Q: The target is the addiction module toxin RelE from an unclassified Candidatus Melainabacteria, possibly just one domain of it: MNWQIIDYKFKKEIDNLPVQCKKKYAVFKYISEHSGLKGIGGYPGFKLEQLKGNLKGVYSVRLNIAYRVLFIVNEEKKLIEIYEVSKHEYNQ

The starting design is an 89-residue minibinder: DEELEEEERALRRRFLREMLQFARLFGNESAIRYLEENPGAGRAEIRAVVRRIRRFDDDEDFTDVLRFVYYVYTQKLREVRRRVRARRR

A model of the two together, with the target as the first chain:
């Protein structure tokens, strides 16, 4: 079954990713389209997690050590909507 | 059955096209060249294609996508074969 990934609002952010992160995003999108959240969770390299607090219901994957993709999942409609594409700043 | 063979051939073409797309994304020139030279690999040859491409691969993310694209292909192939067997009854 195919999922739909809604990412048009973040075209600029995705286009501005480092090349390696663009590759990882393309993999994320492909896996998501074919298997949804379960497929993403099957790849430890993405380090899928469900966020808490103010972002309850939002999921996170890592494109690399610095970059994250946050998204919302609608299982009934088989939709994944990108919520944020951003550089994650480390605590110092 | 010509319809079965056509459906399986279409799946193989899709697999090879998707792999070529990712090989180009990752800049894997050896995989690109190999895939462009083998556009109509036979049913049994897809596994050999996967093995050959892995020998060119030095990127863990490319290895992961190769494995997943192959997995998708095998799932769709099983679905096609199940439909054909039901039709032959």
């Amino acid at each position: 079954m195919n999922w739909q990934i809604i990412d048009y609002k973040f075209k600029k952010e995705i286009d501005n990713l480092p090349v390696q992160c663009k590759k990882k995003y393309a993999v994320f999108k492909y896996i998501s389209e074919h298997s949804g959240l379960k497929g993403i969770g099957g790849y430890p390299g993405f380090k899928l997690e469900q966020l808490k607090g103010n972002l309850k219901g939002v999921y996170s994957v890592r494109l690399n050590i610095a970059y994250r993709v946050l998204f919302i999942v609608n299982e009934e409609k088989k939709l994944i909507e990108i919520y944020e594409v951003s550089k994650h700043e480390y605590n110092q | 059955d010509e319809e079965l063979e056509e459906e399986e051939r279409a799946l193989r073409r899709r697999f090879l096209r998707e792999m070529l797309q990712f090989a180009r994304l990752f800049g894997n020139e050896s995989a690109i060249r190999y895939l462009e030279e083998n556009p109509g690999a036979g049913r049994a040859e897809i596994r050999a294609v996967v093995r050959r491409i892995r020998r060119f691969d030095d990127d863990e993310d490319f290895t992961d996508v190769l494995r997943f694209v192959y997995y998708v292909y095998t799932q769709k192939l099983r679905e096609v074969r199940r439909r054909v067997r039901a039709r032959r009854r």

How does it sit on the target?

A: All structures and binding effects here are computed, and none has been tested in an experiment. The binder uses two helices, mainly against the target helix running through K23 to H34. On binder helix 1, E18 hydrogen-bonds to target Y30, F22 lies against A26, V27 and Y30, L25 meets K23, and F26 meets K23 and V27.

On binder helix 5, D61 forms a salt bridge with target K24, and D64 rests against loop residue Y43. V65 touches target V27, V69 touches Y30 and V72 touches H34, while F68 spans Y30, I31, H34 and Y43.

Q: What does L25P do to the binder?

A: It is predicted to weaken binding. The leucine lay against target K23, and with proline the complex cannot be modelled reliably. Proline lacks the backbone NH that a helix needs, so it probably distorts helix 1.

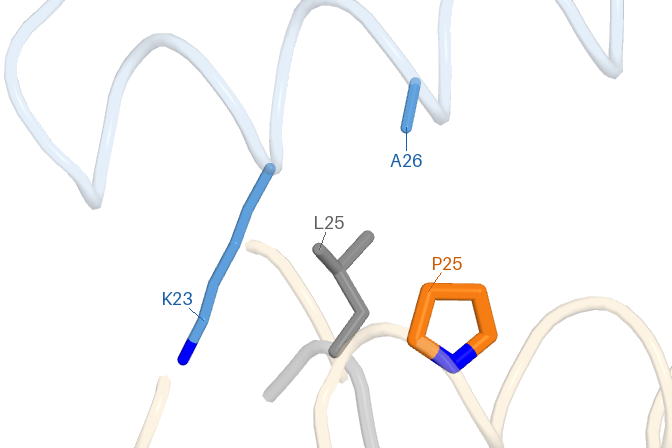
L25P near target K23 and A26, with the old side chain gray, the new one orange and target residues blue. Only one of the repeated predictions is pictured each time, with dashes for its possible hydrogen bonds; the text goes by what most predictions agree on, which may be fewer bonds.

Q: And the variant L25M/D61E?

A: Predicted binding is about the same, so the starting design stays. Methionine keeps the contact with target K23 and also reaches A26. Glutamate gives up the salt bridge to K24 and only grazes target Q20, K24 and Y43. The two mutations could offset each other, or neither may matter much.

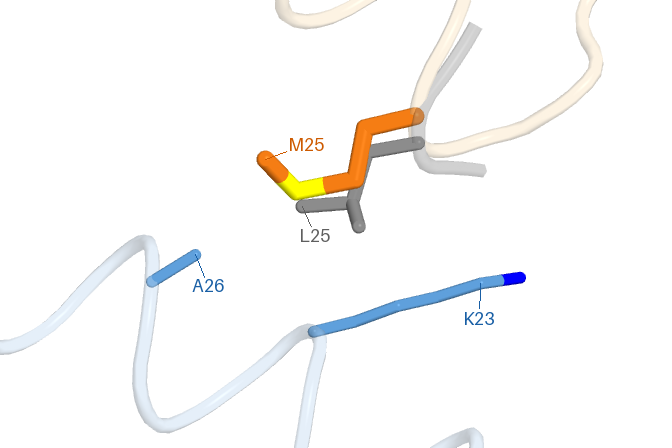
L25M beside target K23 and A26.

Q: What happens with F22Y?

A: This mutation is expected to reduce affinity. Phenylalanine covered target A26, V27 and Y30, whereas tyrosine yields no dependable placement of the binder. The only addition is a hydroxyl, which may find neither room nor a partner on this largely nonpolar patch.

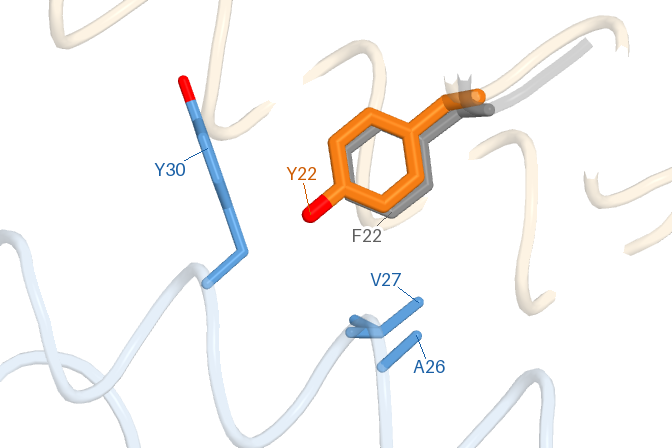
F22Y with target A26, V27 and Y30.

Q: How does V65D/V69I fare on helix 5?

A: The pair is predicted to impair binding. The valines touched target V27 and Y30 respectively, and now the binder's position is uncertain. Burying a charged aspartate against V27 is the likelier cause, though this variant does not separate the mutations.

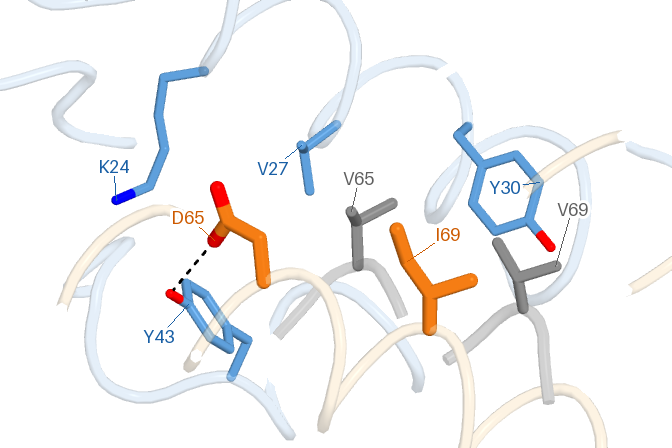
V65D/V69I among target K24, V27, Y30 and Y43.

Q: What about F68L?

A: Little change in affinity is expected, and it is not carried forward. Leucine keeps target I31 and Y43, loses Y30 and H34, and picks up V27. Binder K76 also gains a hydrogen bond to the backbone of target H34. These new contacts may make up for the missing ring.

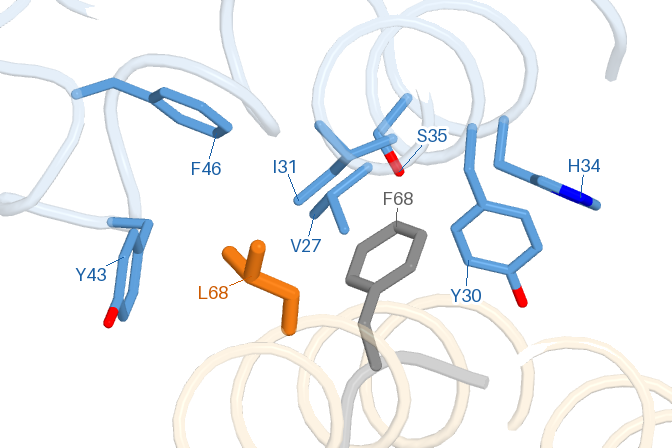
F68L surrounded by target V27, Y30, I31, H34 and Y43.

Q: What does F26Y do?

A: Binding is predicted to stay much as it was, so phenylalanine remains. Tyrosine still lies against target K23 but no longer against V27. Position 26 seems to accept a hydroxyl more easily than position 22, perhaps because it is nearer solvent.

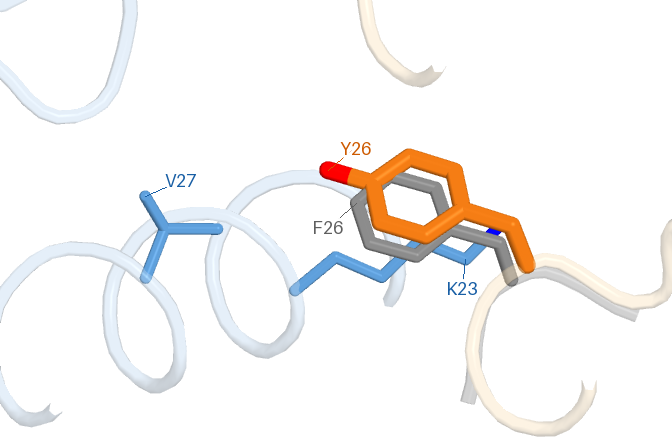
F26Y next to target K23 and V27.

Q: And changing both rings with F22H/F26Q?

A: That is predicted to weaken binding. The phenylalanines together covered target K23, A26, V27 and Y30, and without them no trustworthy complex emerges. Two polar side chains probably suit this hydrophobic surface poorly, but the share of each is unknown.

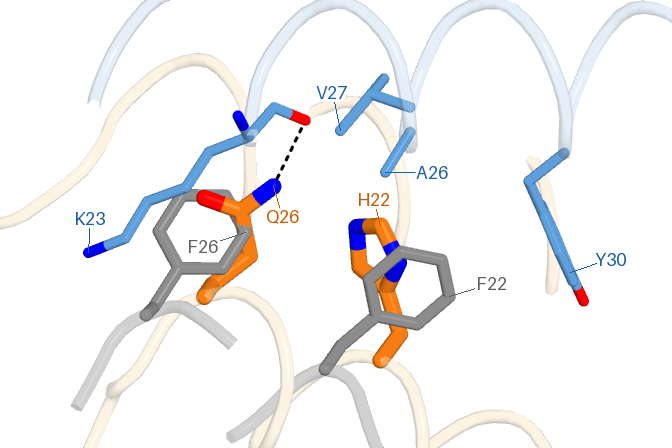
F22H/F26Q facing target K23, A26, V27 and Y30.

Q: What is the effect of L25Y?

A: Affinity is expected to fall. Leucine's contact with target K23 gives way to an unresolved binding mode. Since methionine was tolerated alongside D61E, this spot may prefer a flexible nonpolar chain to a bulky ring.

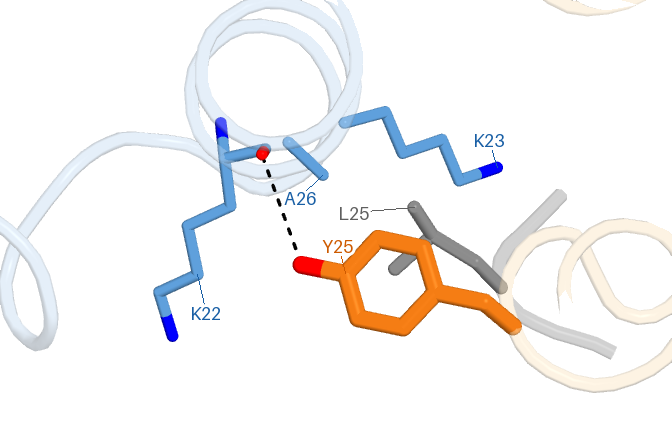
L25Y near target K22, K23 and A26.

Q: How about D61N?

A: It leaves predicted binding essentially unchanged and is not kept. Neutral asparagine loses the salt bridge and just brushes target K24 and V27. Both variants at position 61 lose that bridge without clear cost, which suggests it contributes little.

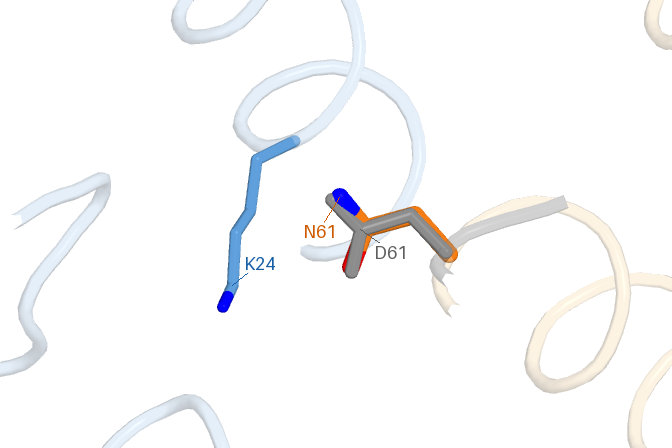
D61N beside target K24.

Q: What comes of E18D?

A: It is predicted to improve binding, and this variant becomes the best design so far. Like glutamate, aspartate lies against target Y30 and hydrogen-bonds to it, so the contacts alone do not explain the gain. One possibility is that the shorter chain gives up less freedom in making the same bond.

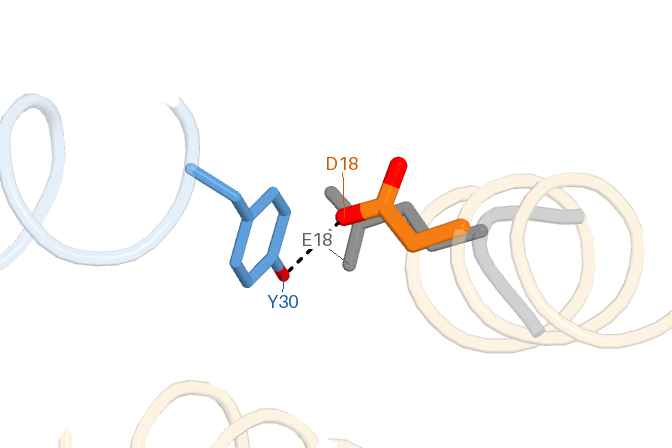
E18D with target Y30.

Q: With D18 in place, what does V65I/V69I do?

A: Together they are expected to enhance affinity, and both join the best design so far. I65 keeps target V27 and now reaches Y30, while I69 stays against Y30. Binder F22 also renews the contact with target A26 that it had at the start.

Each isoleucine adds one carbon, plausibly filling space around the target's tyrosine, though neither can take the credit alone. V69I's presence here also points to aspartate as the trouble in V65D/V69I.

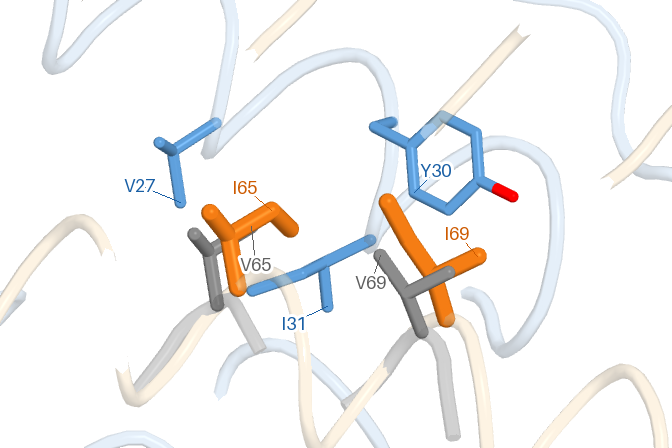
V65I/V69I against target V27, Y30 and I31.

Q: How does F22W compare with that design?

A: It is predicted to impair binding severely. Tryptophan touches the same target residues as phenylalanine, A26, V27 and Y30. However, binder D18 no longer nestles against Y30, and binder L25 loses K23. The larger ring may prop helix 1 away from the target.

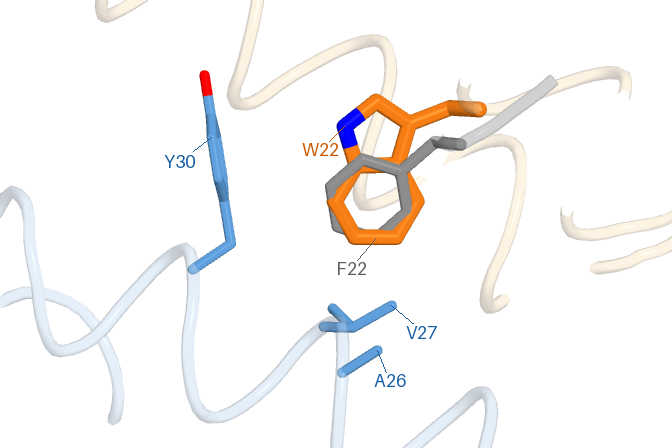
F22W over target A26, V27 and Y30.

Q: And F22M/I69L?

A: A large drop in affinity is expected. F22 and I69 both bore on target Y30, with F22 also covering A26 and V27, and the variant has no reliable docked arrangement. Both replacements are nonpolar, so shape probably matters here too, although either mutation could be responsible.

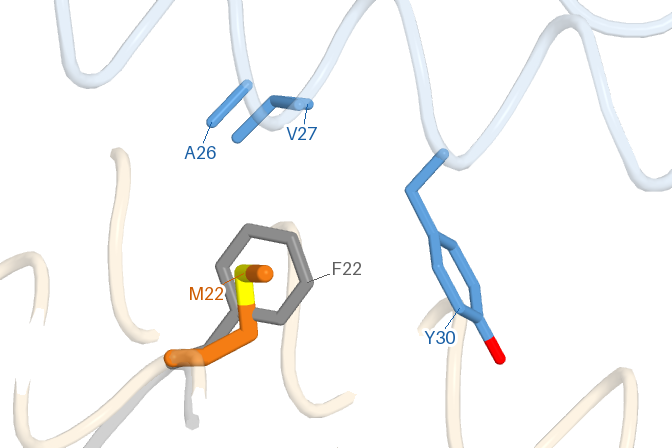
F22M beside target A26, V27 and Y30.

Q: What about F22L/F68L?

A: This variant is predicted to weaken binding sharply. It removes the F22 ring from target A26, V27 and Y30, and the F68 ring from Y30, I31 and H34, leaving the complex poorly defined. F68L alone was neutral in the starting design, so suspicion falls on F22L. Still, the background differs, and losing both rings beside Y30 may be what matters.

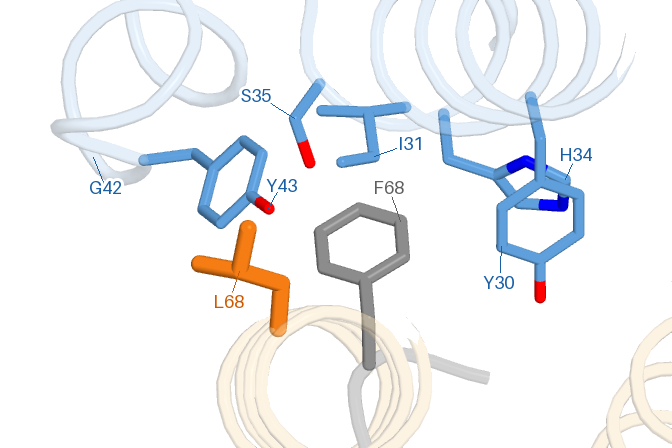
F68L among target Y30, I31, H34, S35 and Y43.

Q: What does A86R do, near the binder's C-terminus?

A: It is predicted to strengthen binding and is carried into the best design so far. Neither alanine nor arginine makes a lasting contact with the target from this end of helix 5, and binder F26 loses its contact with target K23. The contacts offer no explanation for the gain.

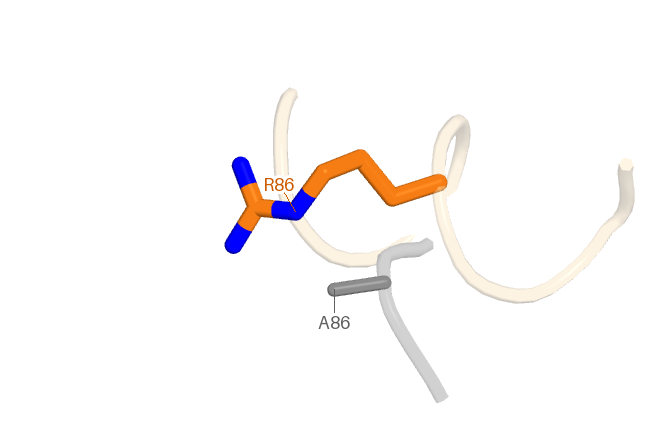
A86R, with no target residue close enough to be drawn.

Q: How does Y73F turn out?

A: The mutation is expected to reduce affinity, so tyrosine stays. Binder Y73 skimmed target Y30 and H34, while phenylalanine has no persistent contact. Binder F26 regains target K23 and D61 forms its salt bridge with K24, but I65 loses a backbone hydrogen bond to target Y43. The hydroxyl may help set how the binder sits.

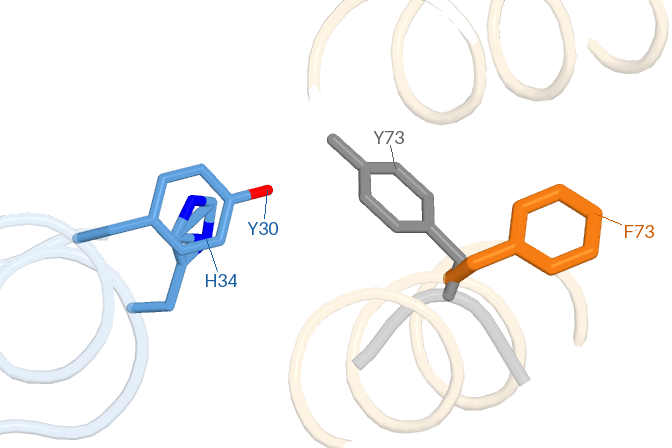
Y73F near target Y30 and H34.

Q: And R51A?

A: Predicted binding hardly moves, and the mutation is not adopted. Position 51 is on binder helix 4, where neither side chain keeps up any contact with the target.

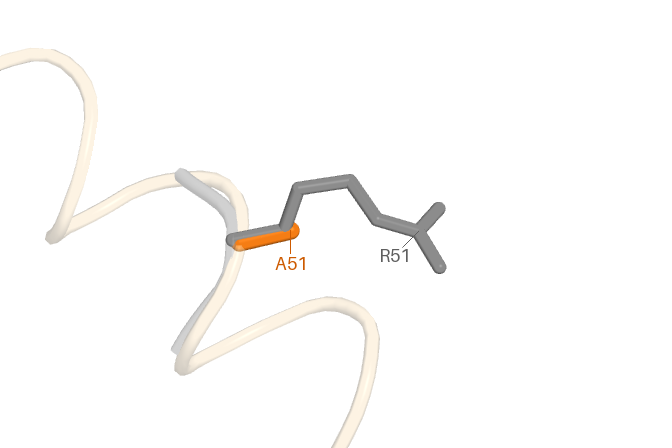
R51A, with no target residue near enough to be shown.

Q: Which design is best overall?

A: It is the one carrying E18D/V65I/V69I/A86R: DEELEEEERALRRRFLRDMLQFARLFGNESAIRYLEENPGAGRAEIRAVVRRIRRFDDDEDFTDILRFIYYVYTQKLREVRRRVRRRRR

It is predicted to bind far more strongly than the starting design, and its interface is modelled with confidence.

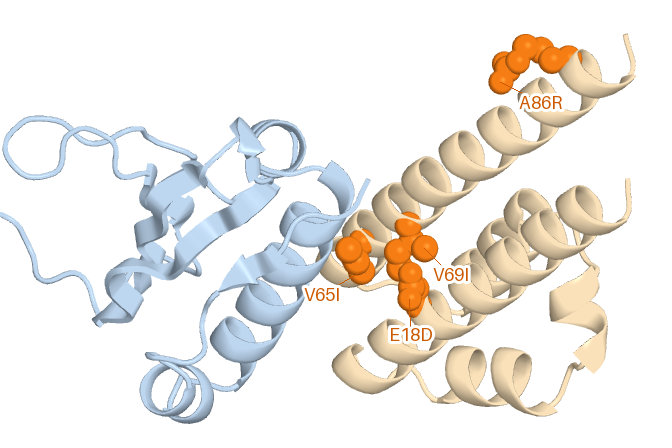
The final complex, with the target pale blue, the binder pale orange and side chains that differ from the start as orange spheres.

Q: What does this target want from a binder?

A: The predictions favor close nonpolar packing around target V27 and Y30. Binder position 22 wants phenylalanine, since every variant replacing it is predicted to bind more weakly, though only tyrosine and tryptophan were tried alone. Isoleucines at 65 and 69 are favored as a pair, and a short acidic side chain at 18 supplies the hydrogen bond to Y30.

Around that core, binder L25 meets target K23, F26 meets V27, D64 meets Y43 and V72 meets H34. F68 spans target Y30, I31, H34, S35 and Y43, although leucine was tolerated there in the starting design. Tyrosine at 73 and arginine at 86 are favored for less clear reasons, while the salt bridge from 61 seems dispensable.

The predictions argue against proline or tyrosine at 25, extra bulk or polarity at 22, and probably a charge at 65.